The target was the UPF0251 protein SAMN02745220_03821 from Desulfocapsaceae: MSPRPKKQRNCEGSFCGQAYKPTGTPLKDLKQIELHRDELEALRLCDSEGLTQEEAGARMGVSRGTIQRILTVARKKTSTSLARGYAIIFVSDEE

The starting binder was a 120-residue nanobody (VHH): QVQLQESGGGLVQPGGSLRLSCAASGLTSKYYSMSWYRQAPGKERELVATTSTLYGETQYADSVKGRFTISRDNAKNTVSLQMNSLKPEDTAVYYCNLYRFRYGSYDDYWGQGTQVTVSS

Structure prediction before any mutation:
Amino acid sequence: MSPRPKKQRNCEGSFCGQAYKPTGTPLKDLKQIELHRDELEALRLCDSEGLTQEEAGARMGVSRGTIQRILTVARKKTSTSLARGYAIIFVSDEE
Amino acid sequence: QVQLQESGGGLVQPGGSLRLSCAASGLTSKYYSMSWYRQAPGKERELVATTSTLYGETQYADSVKGRFTISRDNAKNTVSLQMNSLKPEDTAVYYCNLYRFRYGSYDDYWGQGTQVTVSS
């Protein structure tokens, strides 16, 4: 029995090729950080629209603590991308 | 288009039980939550219970913990609310809500509401 291969990610669907990146450098030449749907939604609800983590949890169907954990990851990804000039890409999860 | 069909409301004596159900049709995504809200006359709508299909979590308002149980059937996209030990204070219109999010968009869907009346 062979070892399970590393999971590969494909960019398909309406978000394929979409990115936030520095201008002047093609996406293929940038380091890329994947921002998942739940990460973006938590950022939108809490940091863009100003909802509390409790209110965001009510919308997303999770506890405040789960929102805090998602935000921790999402904020690190976005801040790292801005500070280091990486691209933020949106990958499609299987539906 | 997502459509929500609620059922199960009615009149019950204090201490009684009711089971609400909400079936979602037209759903094409797995990134959503389903919730029950309620609104009593003269009061603001409040969250009662919520569940997420992606995260497997449930949350309850403090006023209903231990008495109400939300459950879901993912194969049927149905959520239920078992309401035990009902009190007059639970009298309200109960609304099913489905919140769906995708990159660059989000949608709120609401049922028409079902009346729950708890009275002697």

Residues are numbered sequentially along each chain, without an antibody scheme. The site was largely helical. The binder's CDR3 lay across the target's charged Arg37, Asp38, Glu41 and Arg44 and reached the strand bearing Phe90 and Val91. CDR2 covered the target's Gly61–Ser63 loop and neighbouring Thr66, with CDR1 beside Arg37, Arg59 and Met60. All structures and binding effects here were computed, and however plausible, none was measured.

The first variant, Q59Y in CDR2, ranked worse than the starting design, its parent. The glutamine had rested against the target's Val62 and Ser63, whereas the tyrosine lay against Ala58. Binder Thr50 gained a backbone hydrogen bond to Ala58, but Ser33 lost touch with the target's Met60. The ring probably fitted the loop less well than the flexible amide.

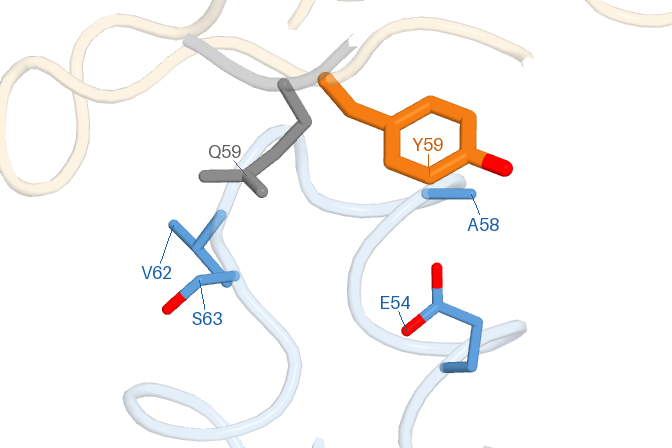
Q59Y beside target Ala58, Val62 and Ser63, with the old side chain gray, the new one orange and target residues blue. Throughout, dashed lines are the polar contacts of just the one model drawn; the text goes by what most predictions agree on, which may be fewer bonds.

Y103K, in CDR3, underperformed in silico. Tyr103 had touched the target's Phe15, His36, Arg37, Leu40, Phe90 and Val91 and hydrogen-bonded to the backbone of Leu35, Arg37 and Val91. Lysine kept only Phe90, and the pose shifted. A positive charge was presumably ill suited to a largely hydrophobic pocket flanked by arginine.

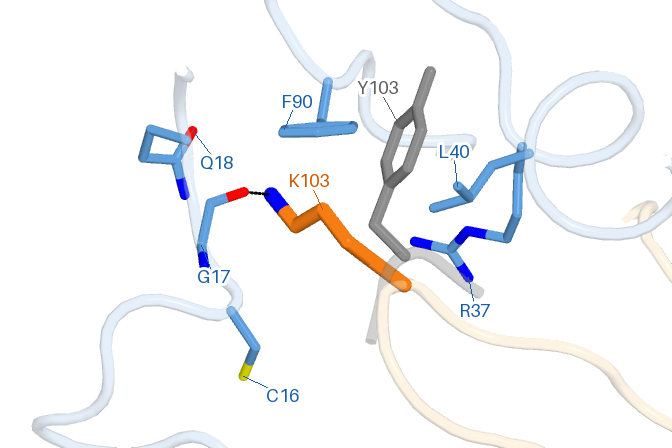
Y103K near target Arg37, Leu40 and Phe90, with the old binder laid onto the new pose.

N97D left the ranking essentially unchanged and was not kept. Neither side chain at this CDR3 position made a steady target contact. New hydrogen bonds elsewhere, from binder Thr28 and Tyr103 to the target's Glu12 and Ser14, brought no net gain.

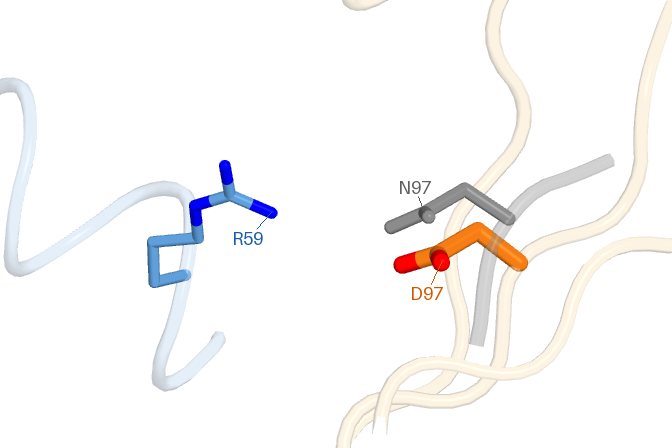
N97D with target Arg59.

S33Q was predicted to destabilize the complex. This CDR1 serine had hydrogen-bonded to the backbone of target Arg59 while touching Met60. Glutamine touched Met60 and Gly61 but lost the bond, probably being too long for so close an approach.

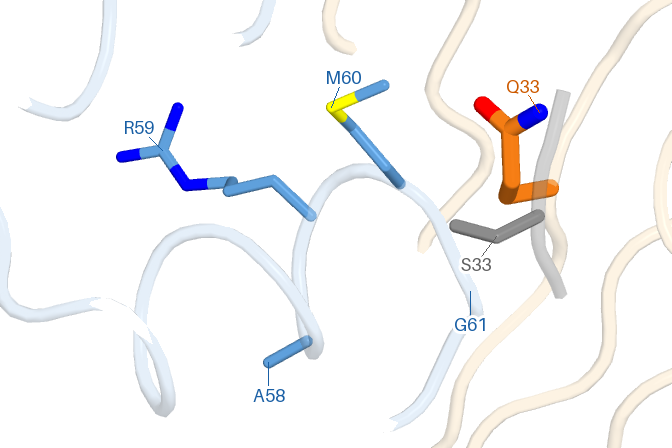
S33Q beside target Ala58 through Gly61.

T51P + Y99F + D108R ranked far worse, with no reliable binding pose. Phenylalanine removed the hydroxyl through which binder Tyr99 had bonded to the target's Glu41 and Arg44. Thr51 and Asp108 had contributed little contact, but proline could have distorted CDR2 and arginine might have been repelled by target Arg59. The three effects could not be separated.

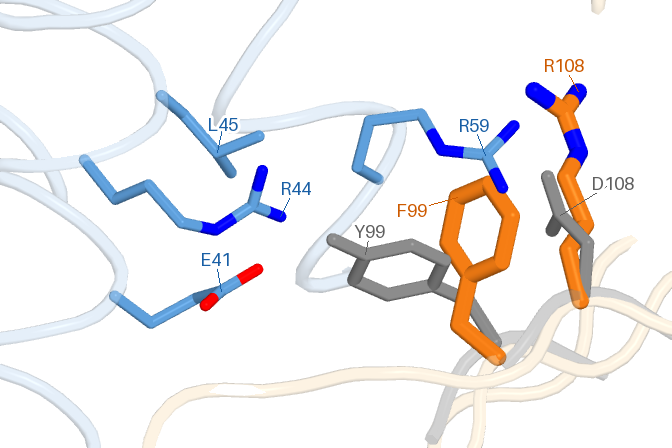
Y99F and D108R near target Glu41, Arg44 and Arg59, with the variant laid onto the earlier design's pose.

Y55I + R102Y + Y103I + Y106S underperformed the parent in silico. In CDR2, Ile55 touched target Val62 but lacked the tyrosine's hydrogen bond to Asp38 and its contact with Ile70. In CDR3, Tyr102 gave up a salt bridge to target Glu95 and lay against Glu12 and Gly13. Ile103 still occupied the Phe90 pocket, with different backbone bonds, and Ser106 hydrogen-bonded to target Arg44 instead of leaning on it. Either loop could have been responsible.

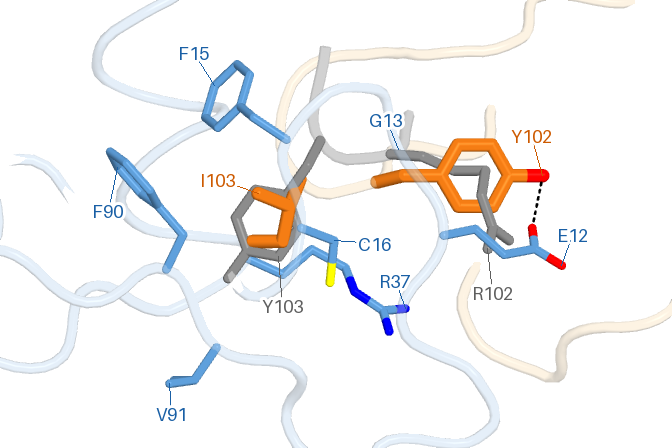
Y103I and R102Y near target Glu12, Phe15, Arg37 and Phe90.

F101P + R102K + Y103Q ranked far worse, and the binder could not be placed with confidence. Phe101 had spanned the target's Arg37, Asp38, Glu41 and Met60. Removing both CDR3 rings probably stripped out much of the buried surface, even though lysine preserved the charge at 102.

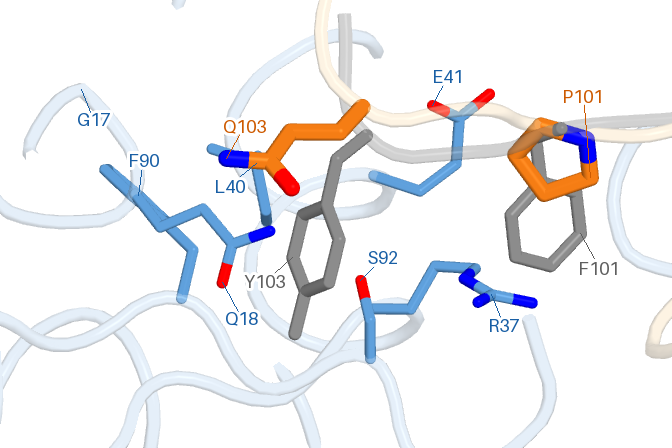
Y103Q and F101P near target Arg37, Leu40, Glu41 and Phe90.

E57Y + Q59L + N97D + R102Y was predicted to destabilize the complex. Tyr57 lay along the target's Gly61–Ser63 loop without the glutamate's hydrogen bonds to Thr66 and the Ser63 backbone, and Leu59 only grazed Val62. Asp97 gained a salt bridge to target Arg59, while Tyr102 exchanged the Glu95 bridge for contact with Glu12. Binder Ser33, Thr50 and Tyr55 also lost contacts, suggesting that this edge had loosened.

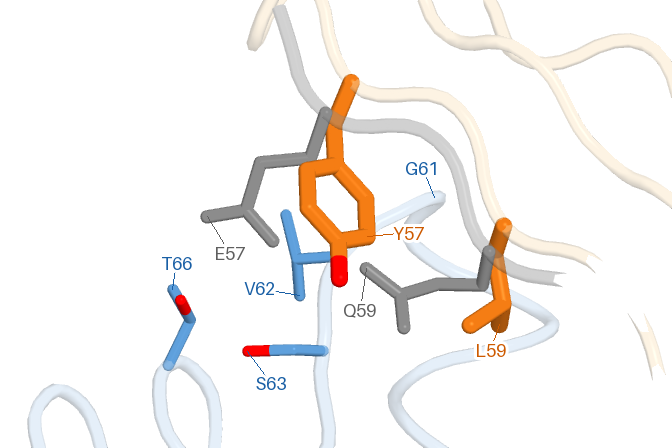
E57Y and Q59L against target Gly61, Val62, Ser63 and Thr66.

Y55F + R102G + Y103F + Y106D also ranked worse. Phe55 touched target Thr66 but could not hydrogen-bond to Asp38. Phe103 filled the pocket without the hydroxyl's backbone bonds, and Gly102 lost the Glu95 bridge. Asp106 formed salt bridges with the target's Arg44 and Arg59, but sat close to the like charge of Glu41, which may have offset them.

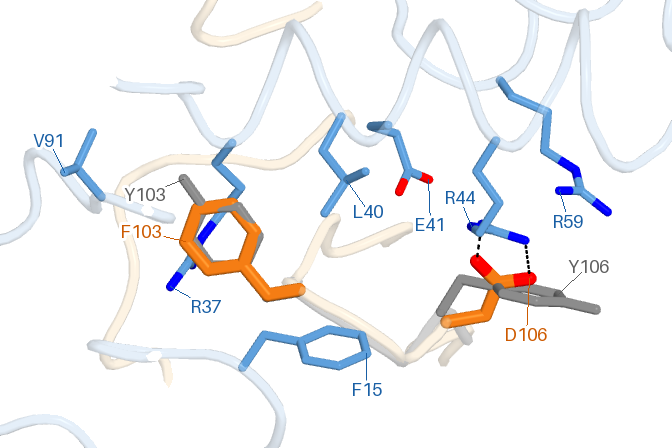
Y103F and Y106D near target Phe15, Arg37, Glu41, Arg44 and Arg59.

With T50V + Y99T + Y106Q the ranking became far worse, and no dependable pose emerged. Binder Thr50 had touched target Gly61, and Tyr106 had lain against Arg44. Threonine at 99 kept a hydroxyl but was probably too short to reach the target's Glu41 and Arg44, although the other mutations may also have mattered.

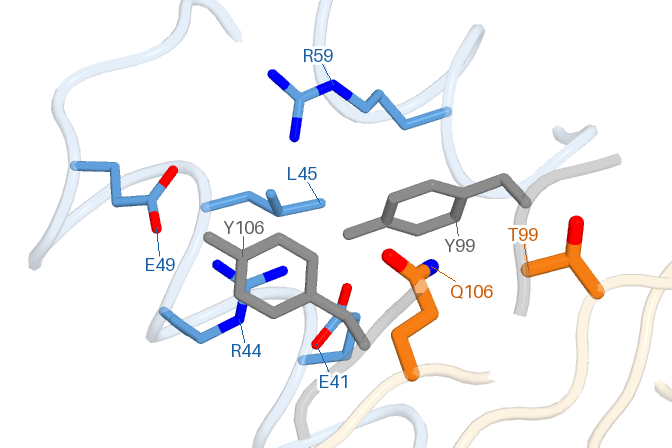
Y99T and Y106Q near target Glu41, Arg44 and Arg59.

T28L + Y31K + T51I + S52G ranked level with the parent and was not kept. In CDR1, Lys31 touched target Asp93 where tyrosine had touched Arg37. In CDR2, Gly52 retained only a faint contact with target Gly61, and the peripheral Leu28 and Ile51 made no steady contact. New hydrogen bonds to the target's Val62 and Ser14 backbone may have balanced the lost packing.

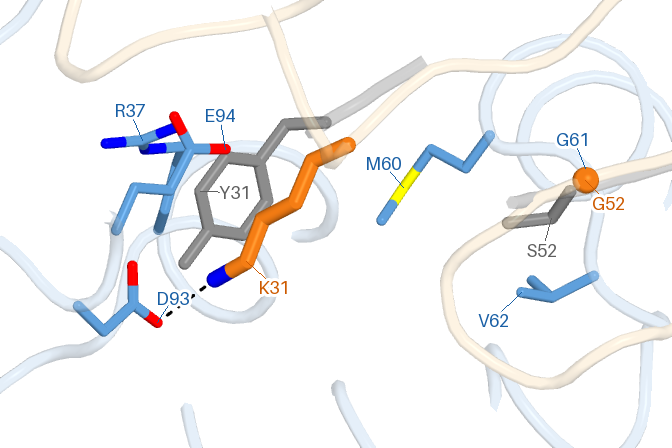
Y31K and S52G near target Arg37, Gly61 and Asp93.

G104F outperformed the parent in silico and replaced it. The CDR3 glycine had only brushed target Phe15, whereas phenylalanine settled against Gln18, Tyr20, Leu40 and Phe90. Neighbouring Tyr103 lost its Phe15 contact, but covering this largely hydrophobic patch with a ring apparently more than compensated.

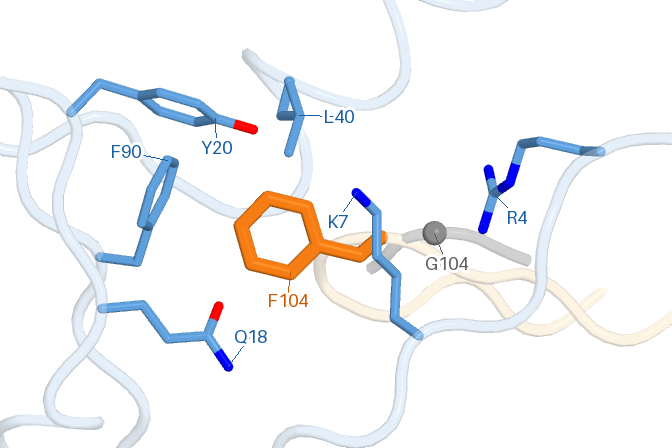
G104F among target Gln18, Tyr20, Leu40 and Phe90.

On that parent, E57F ranked worse. Like tyrosine earlier, the ring lay along the target's Gly61–Ser63 loop without bonding to Ser63 or Thr66, and binder Ser33, Thr50 and Ser52 lost contacts with target Met60 and Gly61. This single mutation suggested that the glutamate's hydrogen bonds helped seat CDR2.

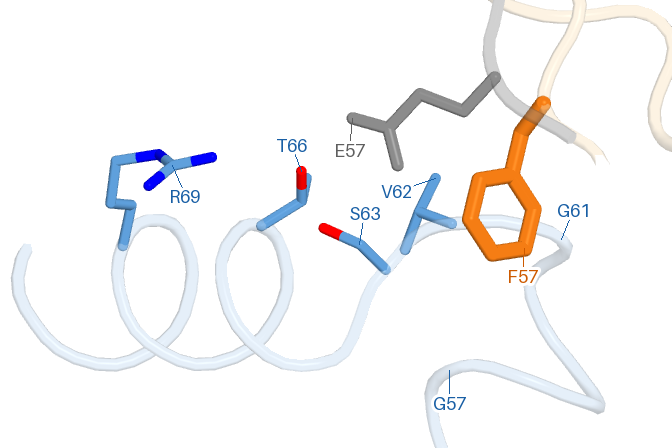
E57F beside target Gly61, Val62, Ser63 and Thr66.

L54R + F101W + S105G was predicted to stabilize the complex and became the parent. In CDR2, Arg54 formed a salt bridge with target Asp38, which leucine had merely touched. Trp101 kept the phenylalanine's contacts and added a hydrogen bond to the same aspartate. Position 105 made no steady contact before or after, and Phe104 lost touch with target Leu40. Better pairing of Asp38 was the likely benefit, though no mutation was tested alone.

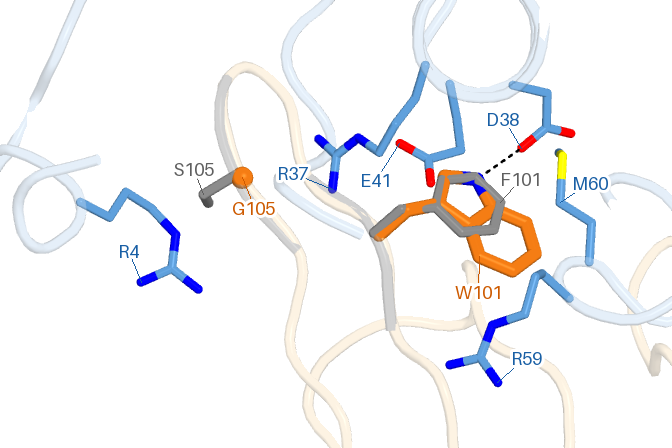
F101W and S105G near target Arg37, Asp38, Glu41 and Met60.

S52R + Y55W + F104Y underperformed in silico by a wide margin. Arg52 formed a salt bridge with target Asp38, but Arg54 lost its own. Trp55 kept only target Val62, giving up the Asp38 hydrogen bond and contacts with Thr66 and Ile70. Tyr104 added hydrogen bonds to target Gln18 and Tyr20. Crowding in CDR2 was one plausible cause, and burial of the new hydroxyl another.

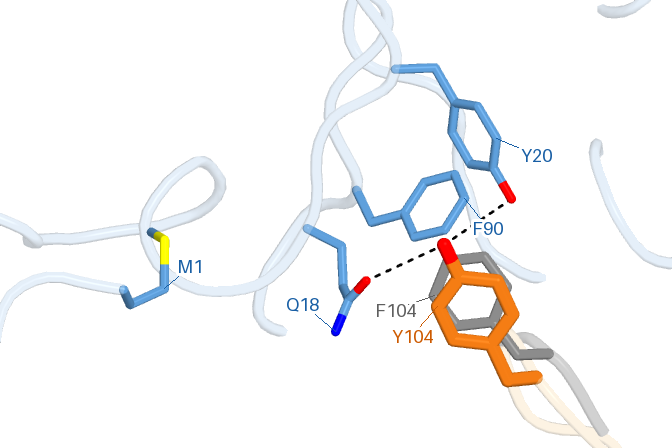
F104Y beside target Gln18, Tyr20 and Phe90.

S33I + Y55F + Y106S + D108E ranked far worse. Ile33 and Phe55 stayed against the target but lost their hydrogen bonds to the Arg59 backbone and Asp38, respectively. Ser106 bonded to target Arg44, while Glu108 lost the salt bridge to Arg59 that Asp108 made in this parent. Binder Leu47, Thr50 and Ser52 also lost contacts with target Ala58 and Gly61, consistent with bulk at 33 pushing that edge away.

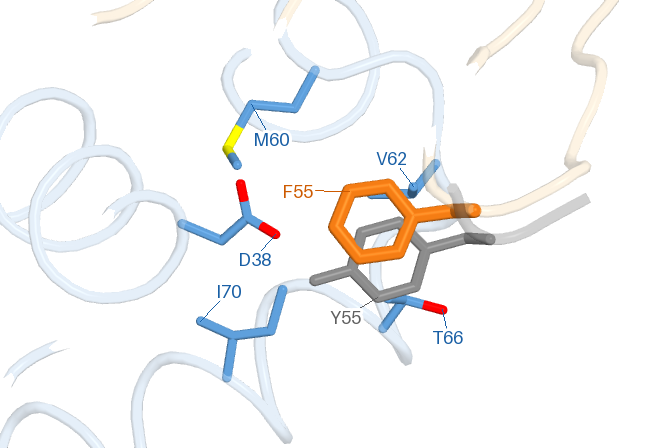
Y55F among target Asp38, Val62, Thr66 and Ile70.

T53A + R102Y + Y103I + Y106S ranked better and was carried forward. Position 53 made no steady contact either way. Tyr102 bonded through its backbone to target Arg44, whereas the arginine had only skimmed Arg37 in this parent. Ile103 kept target Arg37 and Phe90 but lost the tyrosine's hydrogen bonds, and Ser106 scarcely reached Glu41 and Arg44. Binder Tyr31 gained contacts with target His36 and Ser92, including a hydrogen bond to the histidine.

The same three CDR3 mutations had ranked worse alongside Y55I. Retaining Tyr55, or having Trp101 and Phe104 to share the packing, may have made the difference; the contacts alone did not settle it.

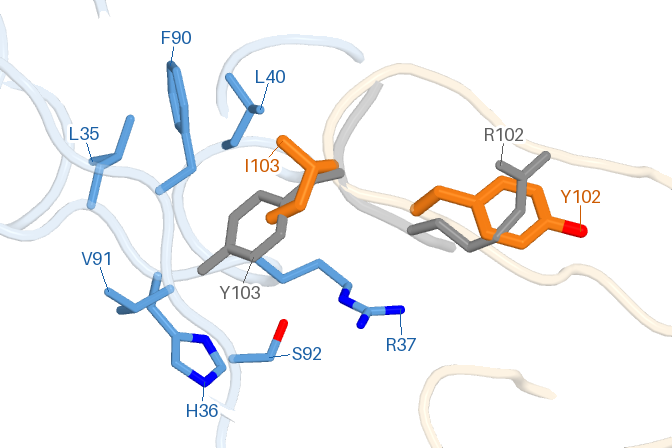
Y103I and R102Y near target His36, Arg37, Leu40 and Phe90.

S33L + S35Y + F104Y ranked far worse and yielded no credible pose. Both CDR1 serines had faced the target's Ala58–Met60 stretch, where larger side chains probably lacked room. Tyr104 also put a hydroxyl into the patch formed by target Gln18, Tyr20 and Phe90, and its share of the loss remained unknown.

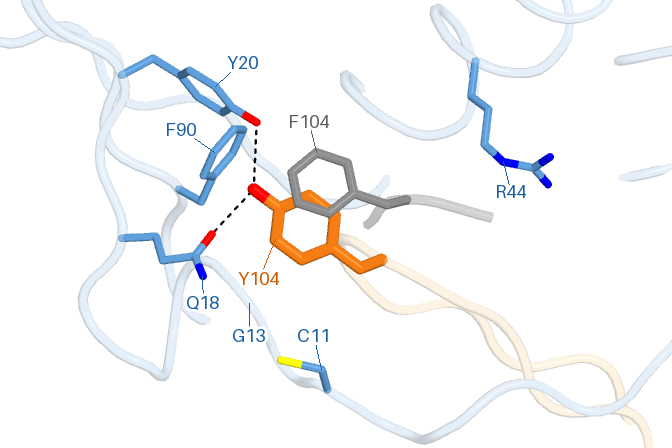
F104Y near target Gln18, Tyr20 and Phe90.

The best design carried T53A + L54R + F101W + R102Y + Y103I + G104F + S105G + Y106S. It ranked far better than the start and had a confidently predicted interface. Its sequence was: QVQLQESGGGLVQPGGSLRLSCAASGLTSKYYSMSWYRQAPGKERELVATTSARYGETQYADSVKGRFTISRDNAKNTVSLQMNSLKPEDTAVYYCNLYRWYIFGSDDYWGQGTQVTVSS

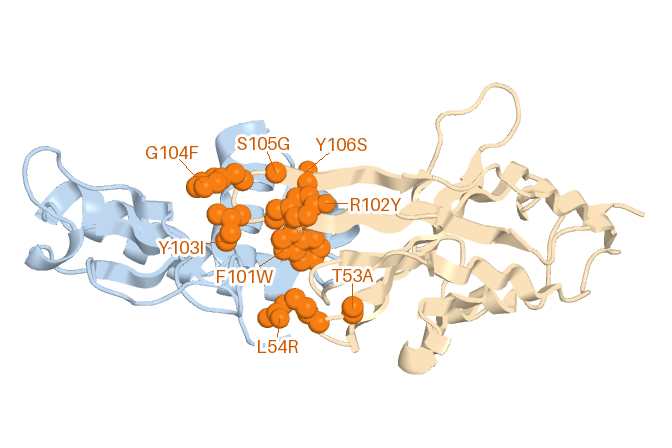
The final complex, with the target pale blue, the binder pale orange and side chains differing from the start as orange spheres.

The predictions favored hydrophobic cover for the target's Phe90 region: phenylalanine at binder position 104, the only gain traced to a single mutation, and tyrosine or, in the final context, isoleucine at 103. Target Asp38 was best served by a cluster of hydrogen-bond donors, the binder's Arg54, Tyr55 and Trp101. Binder Tyr99 paired with target Glu41, Tyr31 lay against His36 and Arg37, and the backbone of binder residues 102 and 105 engaged Arg44. Along the target's Ala58–Thr66 stretch, the predictions favored a small Ser33 and polar Glu57 and Gln59 on the binder.

They disfavored bulk at 33, aromatic rings at 57 or 59, and lysine at 103. Every variant that replaced Tyr55 or Tyr99, or put tyrosine at 104, also ranked worse, though always with other mutations present.